The target is a putative prophage maintenance system killer protein from Legionella.

Target sequence: MELIFLTVEDVVFIQSEILSNASATDIGKLESALKRAEQYHHYENINDIIELTAIYIIGIAKAHAFPDGNKRTAFLSATYFLDLNGYALEENSELPDIIEKAASGVVDRERLVELLKPYIFSNE

Starting antibody Fv, numbered sequentially along each chain: VH: QVQLVQSGAEVKKPGSSVKVSCKASGYTFSSLGLEWVRQAPGQGLEWMGIIFPFLGLTDYNQRFKGRVTITADESTSTAYMELSSLRSEDTAVYYCARLPWLRGNSDNLWGQGTLVTVSS VL: DIVMTQTPLSLSVTPGQPASISCRSSQSVALNPNMTLLHWYLQKPGQSPQLLIYEVSKRFSGVPDRFSGSGSGTDFTLKISRVEAEDVGVYYCMQNRQFPITFGQGTKLEIK

Backbone model:
């Protein structure tokens, strides 16, 4: 399966146009966060869509590439990543708390994968 | 197959409000944005606003100056658009839609439209 | 707001002949040099709008190859190489580079 990964342009659009936040102050931090998912895929053979999504959420939320709104940017970017690859993140009132716990480090990647699993499904 | 199904036509008096529903079927209602567009008789398309249901995020066309409220109910896969303080120039067909979002061409769908007629 | 201006507003075409519709934006709708958020819709009589072309030149699924889009910067064109009876309707360009999303005024295509 050939996966489609996020670009810097995708995330900048989400931040600036959808969330109406200031432009990124450090494109390098954002680029590094986005490349981490690809690096895990290529070098550590991580192919599971849920695990790659968790890597994106944690990486974007913790990169601090934007003045604020990094958690919401991480969430929408993850939603978009799933959509690009034929998956969907089902809307649920528990997801904001899950994302916040992942961003603050209360929940690690392994636990985030488990918490996200019930809300991610294939569009076909 | 994926569909956006809207509530039926309505006739309203000036000064009242209307609430149009838009139900997604065929797929689970997702966190991607859902938009509202209207079209007055014989005229073009006018974007009203968007909701990202999961985050509760909305963005409205300033033309409507707080008269429009867009909401969603995830349990029923239904979005709502409420337009208050109706005027005769609000007579239009109201559409819900999923428009292209960044790259790609997934789920680009329009509801069938809901005619709202505002007359005294 | 980004103003989208279409010309012509009305077009009458003999079946089998080409048609061309222009759209100009008041400012760039490019996200980057390789991604321009300019799209074309067709609204057939009595129907909801339907997507024809996204990102300037990419045909949406099921759209015949007689439809093509081109352009850059602020100037864009939709072409129909050979107009058919089913192509009747109103064509709109649309940008989603920034909110509010805006449409052109529409171009009504009729068969003479």
């Amino acid at each position: 399966m050939e996966l489609i990964f996020l670009t810097v342009e995708d995330v900048v659009f989400i931040q600036s146009e959808i969330l109406s936040n200031a432009s990124a102050t450090d494109i390098g931090k954002l680029e590094s966060a986005l490349k981490r998912a690809e690096q895990y895929h290529h070098y550590e053979n991580i192919n599971d869509i849920i695990e790659l999504t968790a890597i994106y959420i944690i990486g974007i939320a913790k990169a601090h590439a934007f003045p604020d709104g990094n958690k919401r940017t991480a969430f929408l970017s993850a939603t978009y990543f799933l959509d690009l690859n034929g998956y969907a993140l089902e809307e649920n009132s528990e997801l904001p708390d899950i994302i916040e716990k992942a961003a603050s480090g209360v929940v690690d990647r392994e636990r985030l994968v488990e918490l996200l699993k019930p809300y991610i499904f294939s569009n076909e | 197959q994926v569909q956006l199904v809207q509530s039926g036509a309505e006739v309203k008096k000036p000064g009242s409000s209307v609430k149009v529903s838009c139900k997604a079927s065929g797929y689970t209602f997702s966190s991607l944005g859902l938009e509202w567009v209207r079209q007055a008789p014989g005229q073009g398309l006018e974007w009203m606003g968007i909701i990202f249901p999961f985050l509760g995020l909305t963005d409205y066309n300033q033309r409507f100056k707080g008269r429009v409220t867009i909401t969603a109910d995830e349990s029923t896969s239904t979005a709502y658009m409420e337009l208050s303080s109706l005027r005769s120039e609000d007579t239009a067909v109201y559409y819900c839609a999923r428009l292209p979002w960044l790259r790609g061409n997934s789920d680009n769908l329009w509801g069938q439209g809901t005619l709202v007629t505002v007359s005294s | 707001d980004i103003v989208m201006t279409q010309t012509p507003l009305s077009l009458s075409v003999t079946p089998g002949q080409p048609a061309s519709i222009s759209c100009r934006s008041s400012q760039s709708v490019a996200l980057n040099p390789n991604m321009t958020l300019l799209h074309w819709y067709l609204q057939k009589p009595g129907q909801s709008p339907q997507l024809l072309i996204y990102e300037v030149s990419k045909r949406f699924s099921g759209v015949p190859d007689r439809f093509s889009g081109s352009g850059s910067g602020t100037d864009f064109t939709l072409k129909i190489s050979r107009v058919e009876a089913e192509d009747v309707g109103v064509y709109y360009c649309m940008q989603n580079r920034q909110f509010p999303i805006t449409f052109g005024q529409g171009t009504k295509l009729e068969i003479k």

All structures and binding outcomes here came from a structure prediction model, and none was measured.

## Variant 1: VH R103G/S106N

Both edits were in CDR-H3. VH R103 formed a salt bridge with target D10 and hydrogen bonds with the target's F5 backbone and Y80, while VH S106 had no consistent partner.

By the model, this variant was far less likely to bind than the starting design, which remained the reference. It could not be placed reliably on the target. Losing the arginine's charge and reach was a plausible cause, although the edits were not separated.

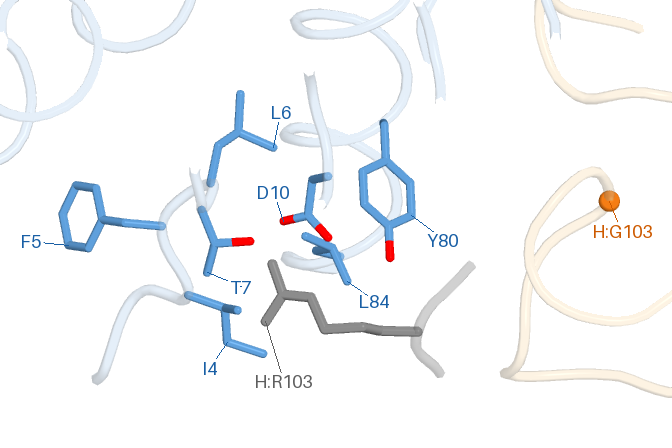
VH R103G overlaid on the reference pose near target F5, D10 and Y80, with the old side chain gray, the new residue orange and the target blue. Throughout, dashed lines are the polar contacts of just the one model drawn; the description keeps to bonds found in a majority of the models.

## Variant 2: VH F54K/VL Q98Y

In CDR-H2, VH F54 lay against target F75, E91, N92 and P96, with a backbone hydrogen bond to E91. VL Q98, in CDR-L3, only grazed target E17.

The model rated the pair less likely to bind, so it was dropped. No dependable pose emerged. Lysine might seem a good match for target E91, but covering the nonpolar F75 may have mattered more.

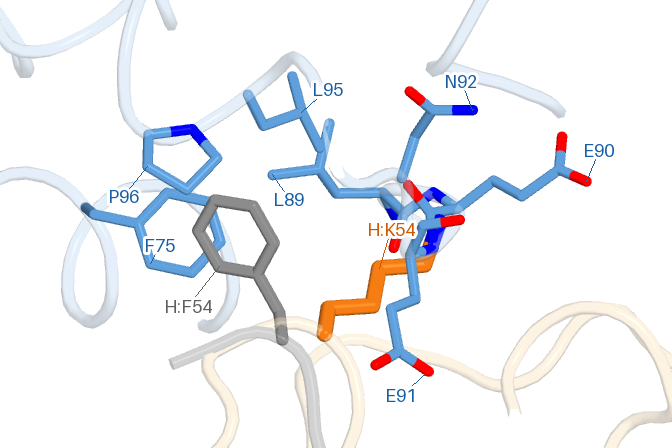
VH F54K on the reference pose, near target F75, E91, N92 and P96.

## Variant 3: VH R103S/S106Y

Serine replaced the arginine that paired with target D10, and tyrosine replaced VH S106, which made no lasting contact.

Binding became far less likely in the prediction, and the reference stood. The placement was uncertain, but serine, like glycine, is short and uncharged. The resemblance to variant 1 pointed toward VH R103, with the caveat that both variants also changed VH S106.

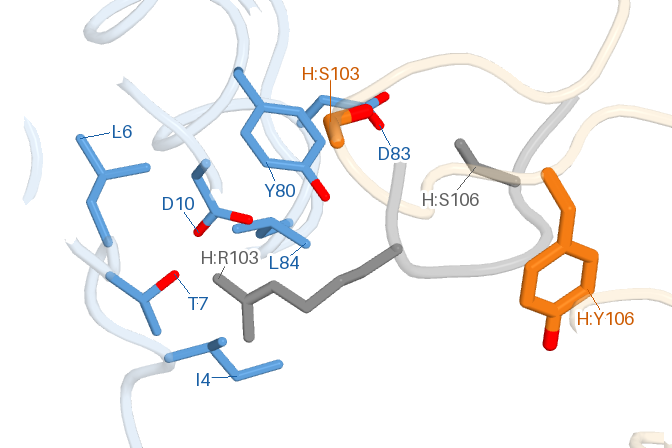
VH R103S/S106Y on the reference pose, near target D10, Y80, D83 and L84.

## Variant 4: VH L102Y/VL L31W

Two leucines became aromatic. VH L102, in CDR-H3, sat among target D10, F13, I14 and Y80, and VL L31, in CDR-L1, touched target E9 and F13.

This variant was far less likely to bind, by the model, and was set aside. There was no trustworthy pose to inspect. One or both rings may have been too bulky for the space around target F13.

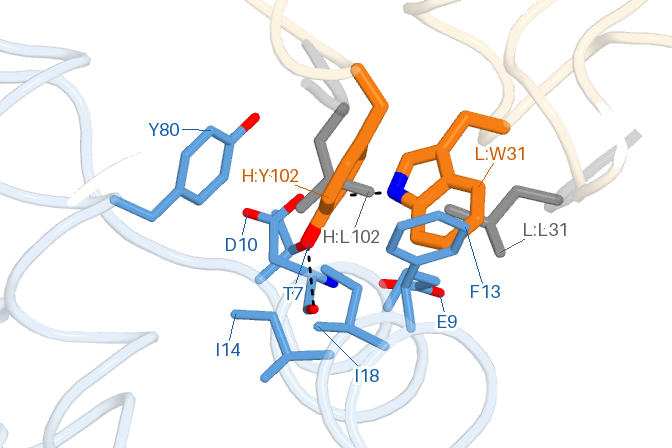
VH L102Y/VL L31W with target E9, D10, F13, I14 and Y80.

## Variant 5: VH S30M/F52S

VH S30, in CDR-H1, brushed target L89, whereas VH F52, in CDR-H2, rested on target I18 and L76.

The prediction made binding less likely, leaving the reference unchanged. New contacts could not be assigned. Serine would cover little of the hydrophobic surface under the phenylalanine, which could explain the decline, though the methionine may have contributed.

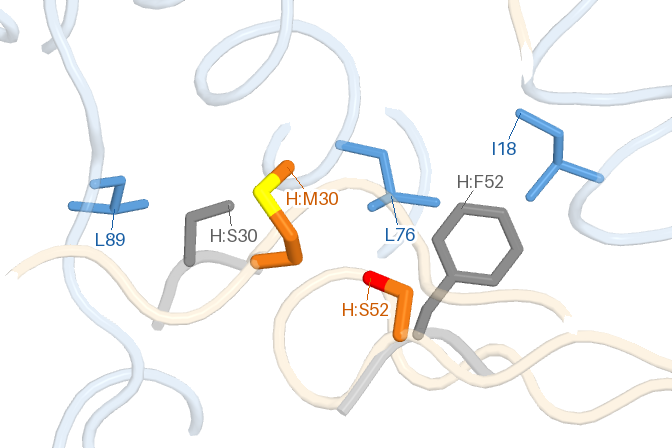
VH S30M/F52S on the reference pose, with target I18, L76 and L89.

## Variant 6: VH L55R/L102Y

VH L55, in CDR-H2, contacted target F75 and L76, and VH L102 occupied the site around target F13, I14 and Y80.

The model judged this combination far less likely to bind, and it was discarded. It gave no clear binding geometry. Arginine would bring charge to a nonpolar patch, and tyrosine might crowd its site. Both variants carrying VH L102Y fared badly, but neither tested it alone.

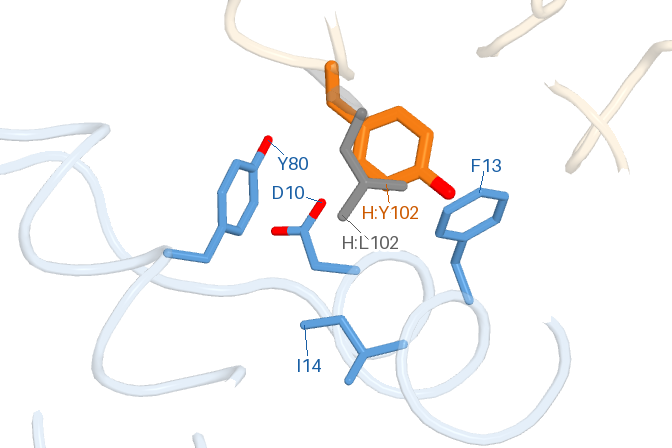
VH L102Y on the reference pose, among target D10, F13, I14 and Y80.

## Variant 7: VH T28A/VL Q98N

VH T28, in CDR-H1, leaned on target E90, and VL Q98 lightly touched target E17.

Predicted binding was about as likely as before, so the reference was kept. VH A28 had no regular contact, and VL N98 still skimmed target E17. The threonine's contact therefore seemed to contribute little.

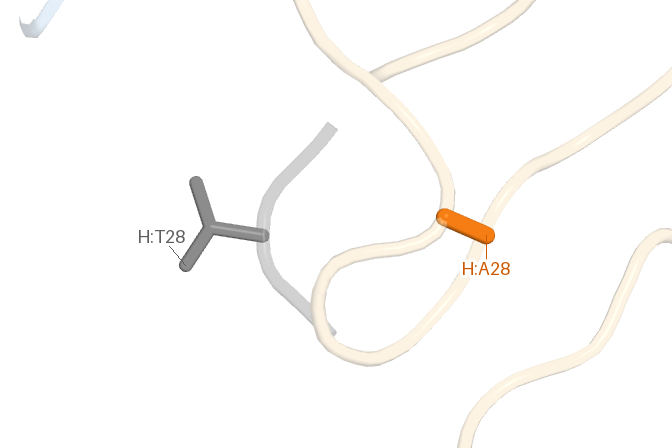
VH T28A with the old binder laid onto the new pose, and no target residue near enough to draw.

## Variant 8: VH F54I/VL N32L

Isoleucine replaced the ring lying on target F75, E91, N92 and P96. In CDR-L1, leucine replaced VL N32, which touched target E9.

By the model, this variant was more likely to bind, and it became the reference. VH I54 stayed on target F75 and E91, while VL L32 reached target V12 as well as E9. The pose shifted, bringing VL L31 onto target V12 and VH W101 onto target F13 and E17. VH T28 left target E90, and VH L32 left target T79 and D83. Better nonpolar coverage of the helix carrying V12 may have outweighed those losses, but neither edit could be credited alone.

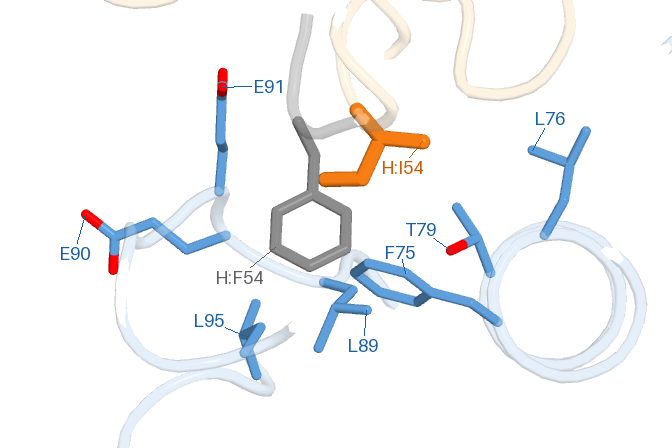
VH F54I with target F75, L76, L89 and E91.

## Variant 9: VH I50Y/VL F99N

VH I50, in CDR-H2, just reached target E17. VL F99, in CDR-L3, lay against the same glutamate and made a backbone hydrogen bond to target S20.

The pair came out less likely to bind in the model and was not kept. VH Y50 hydrogen-bonded to the backbone of target E17, but VL N99 touched only target S20, and VL Q98 lost target N21. The new hydrogen bond apparently did not make up for the reduced CDR-L3 contact.

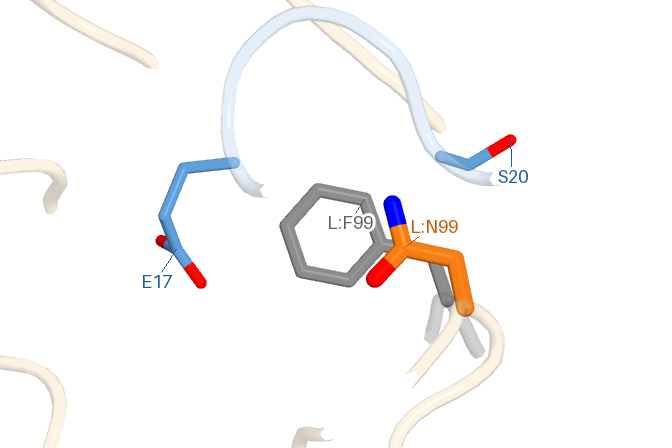
VL F99N with target E17 and S20.

## Variant 10: VH P100S/VL N96D

VH P100, in CDR-H3, and VL N96, in CDR-L3, both grazed target F13, and the asparagine also brushed target E17.

The modelled likelihood of binding hardly moved, and the reference held. VH S100 met target F13 and hydrogen-bonded to E17, and VH R103 regained its backbone bond to target Y80. However, VL D96 put a negative charge beside target E17, and VH W101 lost target F13, I14 and E17. Gains and losses may have cancelled.

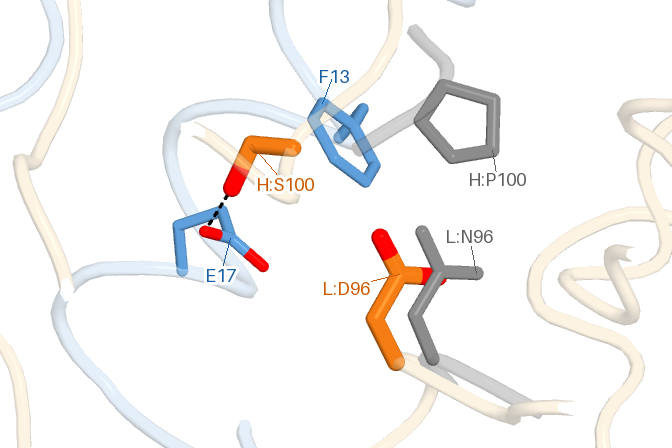
VH P100S/VL N96D with target F13 and E17.

## Variant 11: VH L55F/VL L32W

In the reference, VH L55 nestled against target I18, F75 and L76, and VL L32 covered target E9 and V12.

The larger residues left the design less likely to bind, by the model, and were dropped. In a shifted pose, VH F55 touched target R72, F75 and P96, while VL W32 kept only target E9. Some starting contacts returned, but VH F52 came off target L76 and VL L31 came off target V12. The added bulk probably disturbed the fit at those two hydrophobic residues.

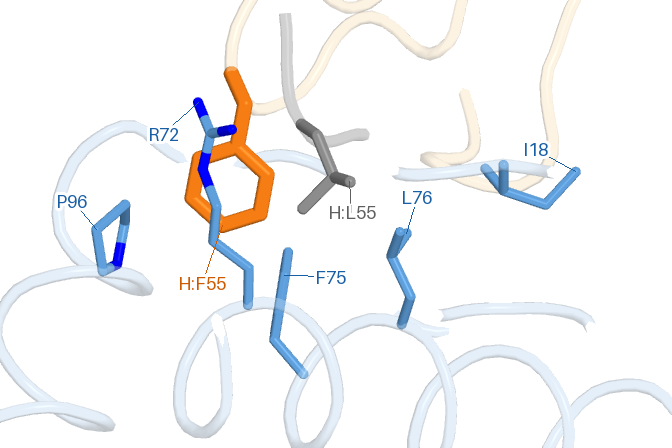
VH L55F with target I18, R72, F75, L76 and P96.

## Variant 12: VH F52A/W101I

VH F52 now rested on target E17 and L76. VH W101, in CDR-H3, spread across target F13, I14, E17 and Y80.

The model found binding far less likely, and the reference stayed. Without a reliable pose, the two edits could not be disentangled. Still, variant 5 had also declined when VH F52 was made small, suggesting that this ring was useful.

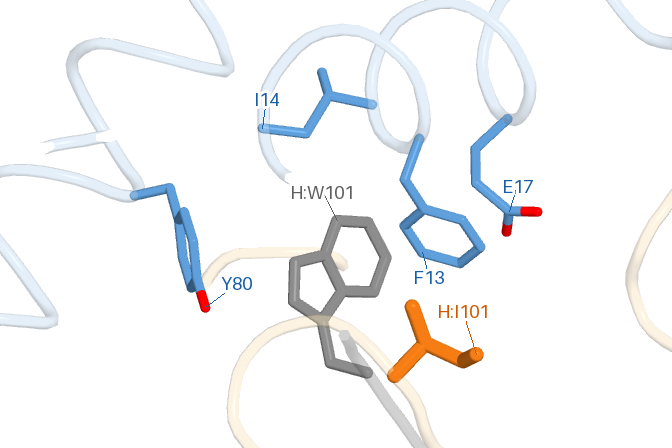
VH W101I on the reference pose, near target F13, I14, E17 and Y80.

## Variant 13: VH L57I/VL M35Y

VH L57, in CDR-H2, touched target I18, and VL M35, in CDR-L1, lay along target E9 and F13.

This variant was predicted to be less likely to bind and was not carried forward. VH I57 left target I18 and only brushed R72. VL Y35 kept the methionine's partners, but hydrogen bonds from VL N34 to target E9 and from VL Q98 to target N21 disappeared. Isoleucine's branching near the backbone, tyrosine's bulk, or both may have spoiled the fit.

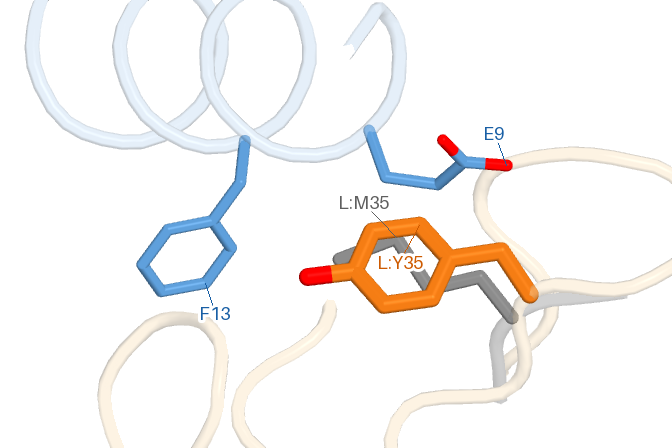
VL M35Y with target E9 and F13.

## Variant 14: VH Y27N/VL L37F

VH Y27, in CDR-H1, made marginal contact with target N123, and VL L37, in CDR-L1, pressed on target F13.

Binding was far less likely by the model, so both edits were discarded. No convincing pose was available to explain why. Phenylalanine might have crowded target F13, or removing the tyrosine might have unsettled CDR-H1.

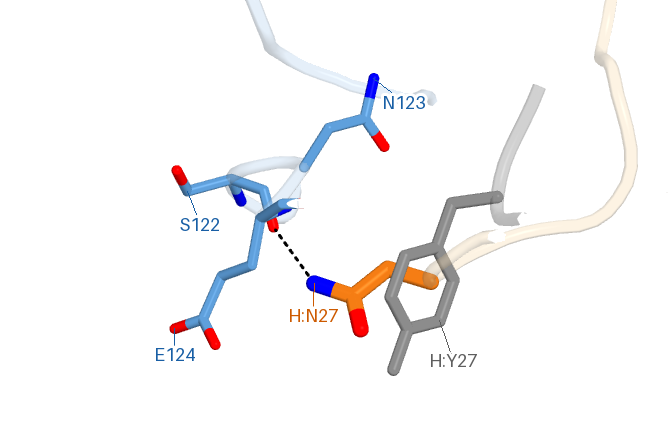
VH Y27N with target S122, N123 and E124.

## Variant 15: VH L57M/VL F99K

Methionine replaced the leucine on target I18. Lysine replaced the phenylalanine that lay against target E17 and made a backbone bond to target S20.

The model rated this variant more likely to bind, making it the new reference. VH M57 retained target I18, and VL K99 formed a salt bridge with target E17 and a hydrogen bond to its backbone. Charge pairing, which neither phenylalanine nor asparagine could offer, was the most evident explanation, although the flexible methionine may also have helped.

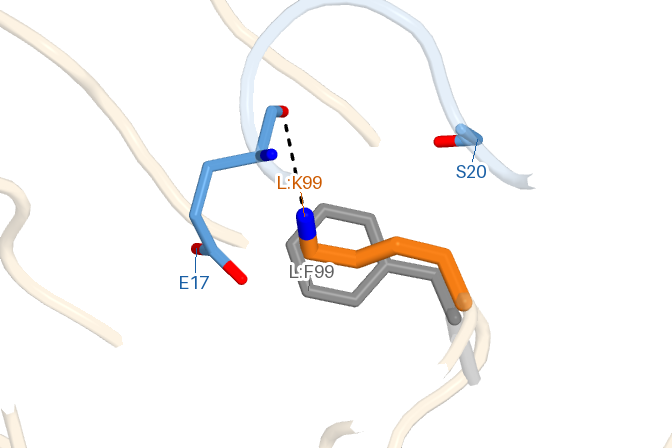
VL F99K with target E17 and S20.

## Variant 16: VH P100A/W101I

VH P100 still only skimmed target F13, while VH W101 contacted target F13, I14, E17 and L76.

With these edits, binding was more likely by the model, and the variant took over as the reference. VH A100 settled on target F13, which VH I101 scarcely reached. VH R103 gained target L84, and VH T28 lost a hydrogen bond to target N123. Removing the rigid proline and the large tryptophan may have let CDR-H3 sit better. Since VH W101I was tolerated here, VH F52A became the likelier cause in variant 12, though the backgrounds differed.

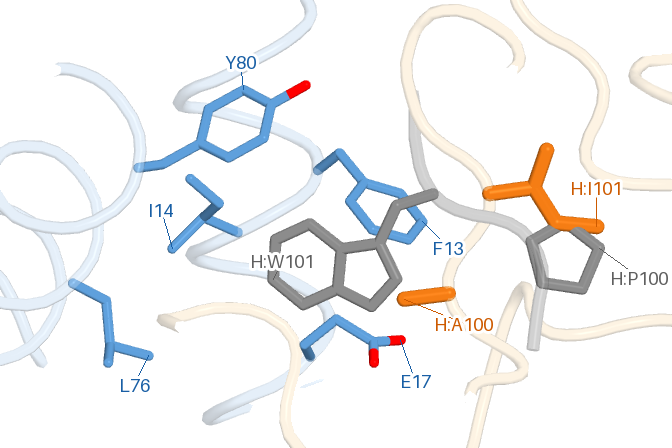
VH P100A/W101I with target F13, I14, E17, L76 and Y80.

## Variant 17: VH S31D/R103T

VH S31, in CDR-H1, sat against target T79 and Y80. VH R103 held its salt bridge with target D10, bonded to the target's F5 backbone and touched L84.

The prediction made this variant far less likely to bind, and the reference was retained. VH D31 lay near the like-charged target D83. VH T103 hydrogen-bonded to target D10 and Y80 but could not form the salt bridge. Repulsion and the lost charge pair probably both counted, consistent with the steep decline in every variant lacking this arginine.

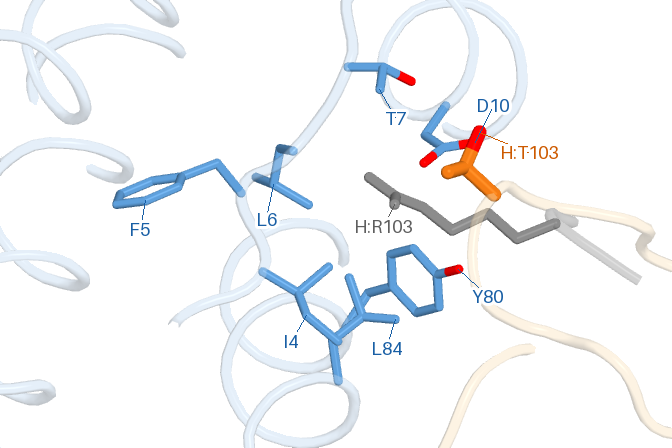
VH R103T with target F5, D10, Y80 and L84.

## The final design

Variant 16 was the best overall, carrying VH F54I/L57M/P100A/W101I and VL N32L/F99K. By the model, it was far more likely to bind than the start, and its interface was predicted with confidence.

Final sequence: VH: QVQLVQSGAEVKKPGSSVKVSCKASGYTFSSLGLEWVRQAPGQGLEWMGIIFPILGMTDYNQRFKGRVTITADESTSTAYMELSSLRSEDTAVYYCARLAILRGNSDNLWGQGTLVTVSS VL: DIVMTQTPLSLSVTPGQPASISCRSSQSVALLPNMTLLHWYLQKPGQSPQLLIYEVSKRFSGVPDRFSGSGSGTDFTLKISRVEAEDVGVYYCMQNRQKPITFGQGTKLEIK

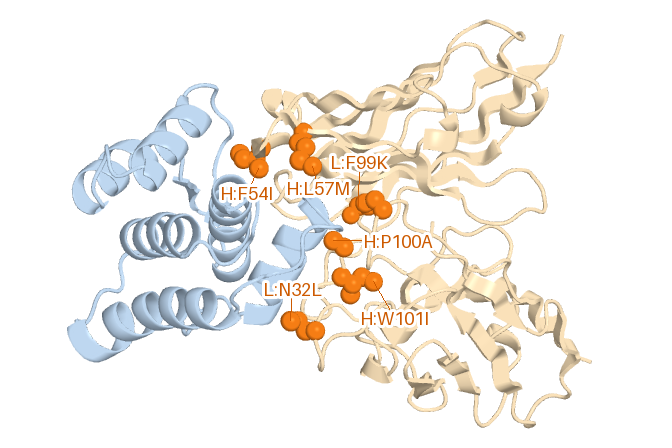
The whole final complex, with the target pale blue, the binder pale orange and side chains that differ from the start as orange spheres.

The predictions favored positive side chains facing two of the target's acids: arginine at VH 103 for D10 and lysine at VL 99 for E17. Around target V12 and F13, they favored aliphatic residues of modest size, with leucine at VH 102 and VL 31, 32 and 37, methionine at VL 35 and alanine at VH 100. The target's I18, F75 and L76 patch was best served by a ring at VH 52 alongside the nonpolar VH I54, L55 and M57.

Because every edit came paired with another, these preferences remain inferences. The predictions went against variants that replaced VH R103, shrank VH F52, put charge at VH 54 or 55, or set an acid beside target D83. They also disfavored every variant that swapped an interface leucine or methionine for an aromatic ring.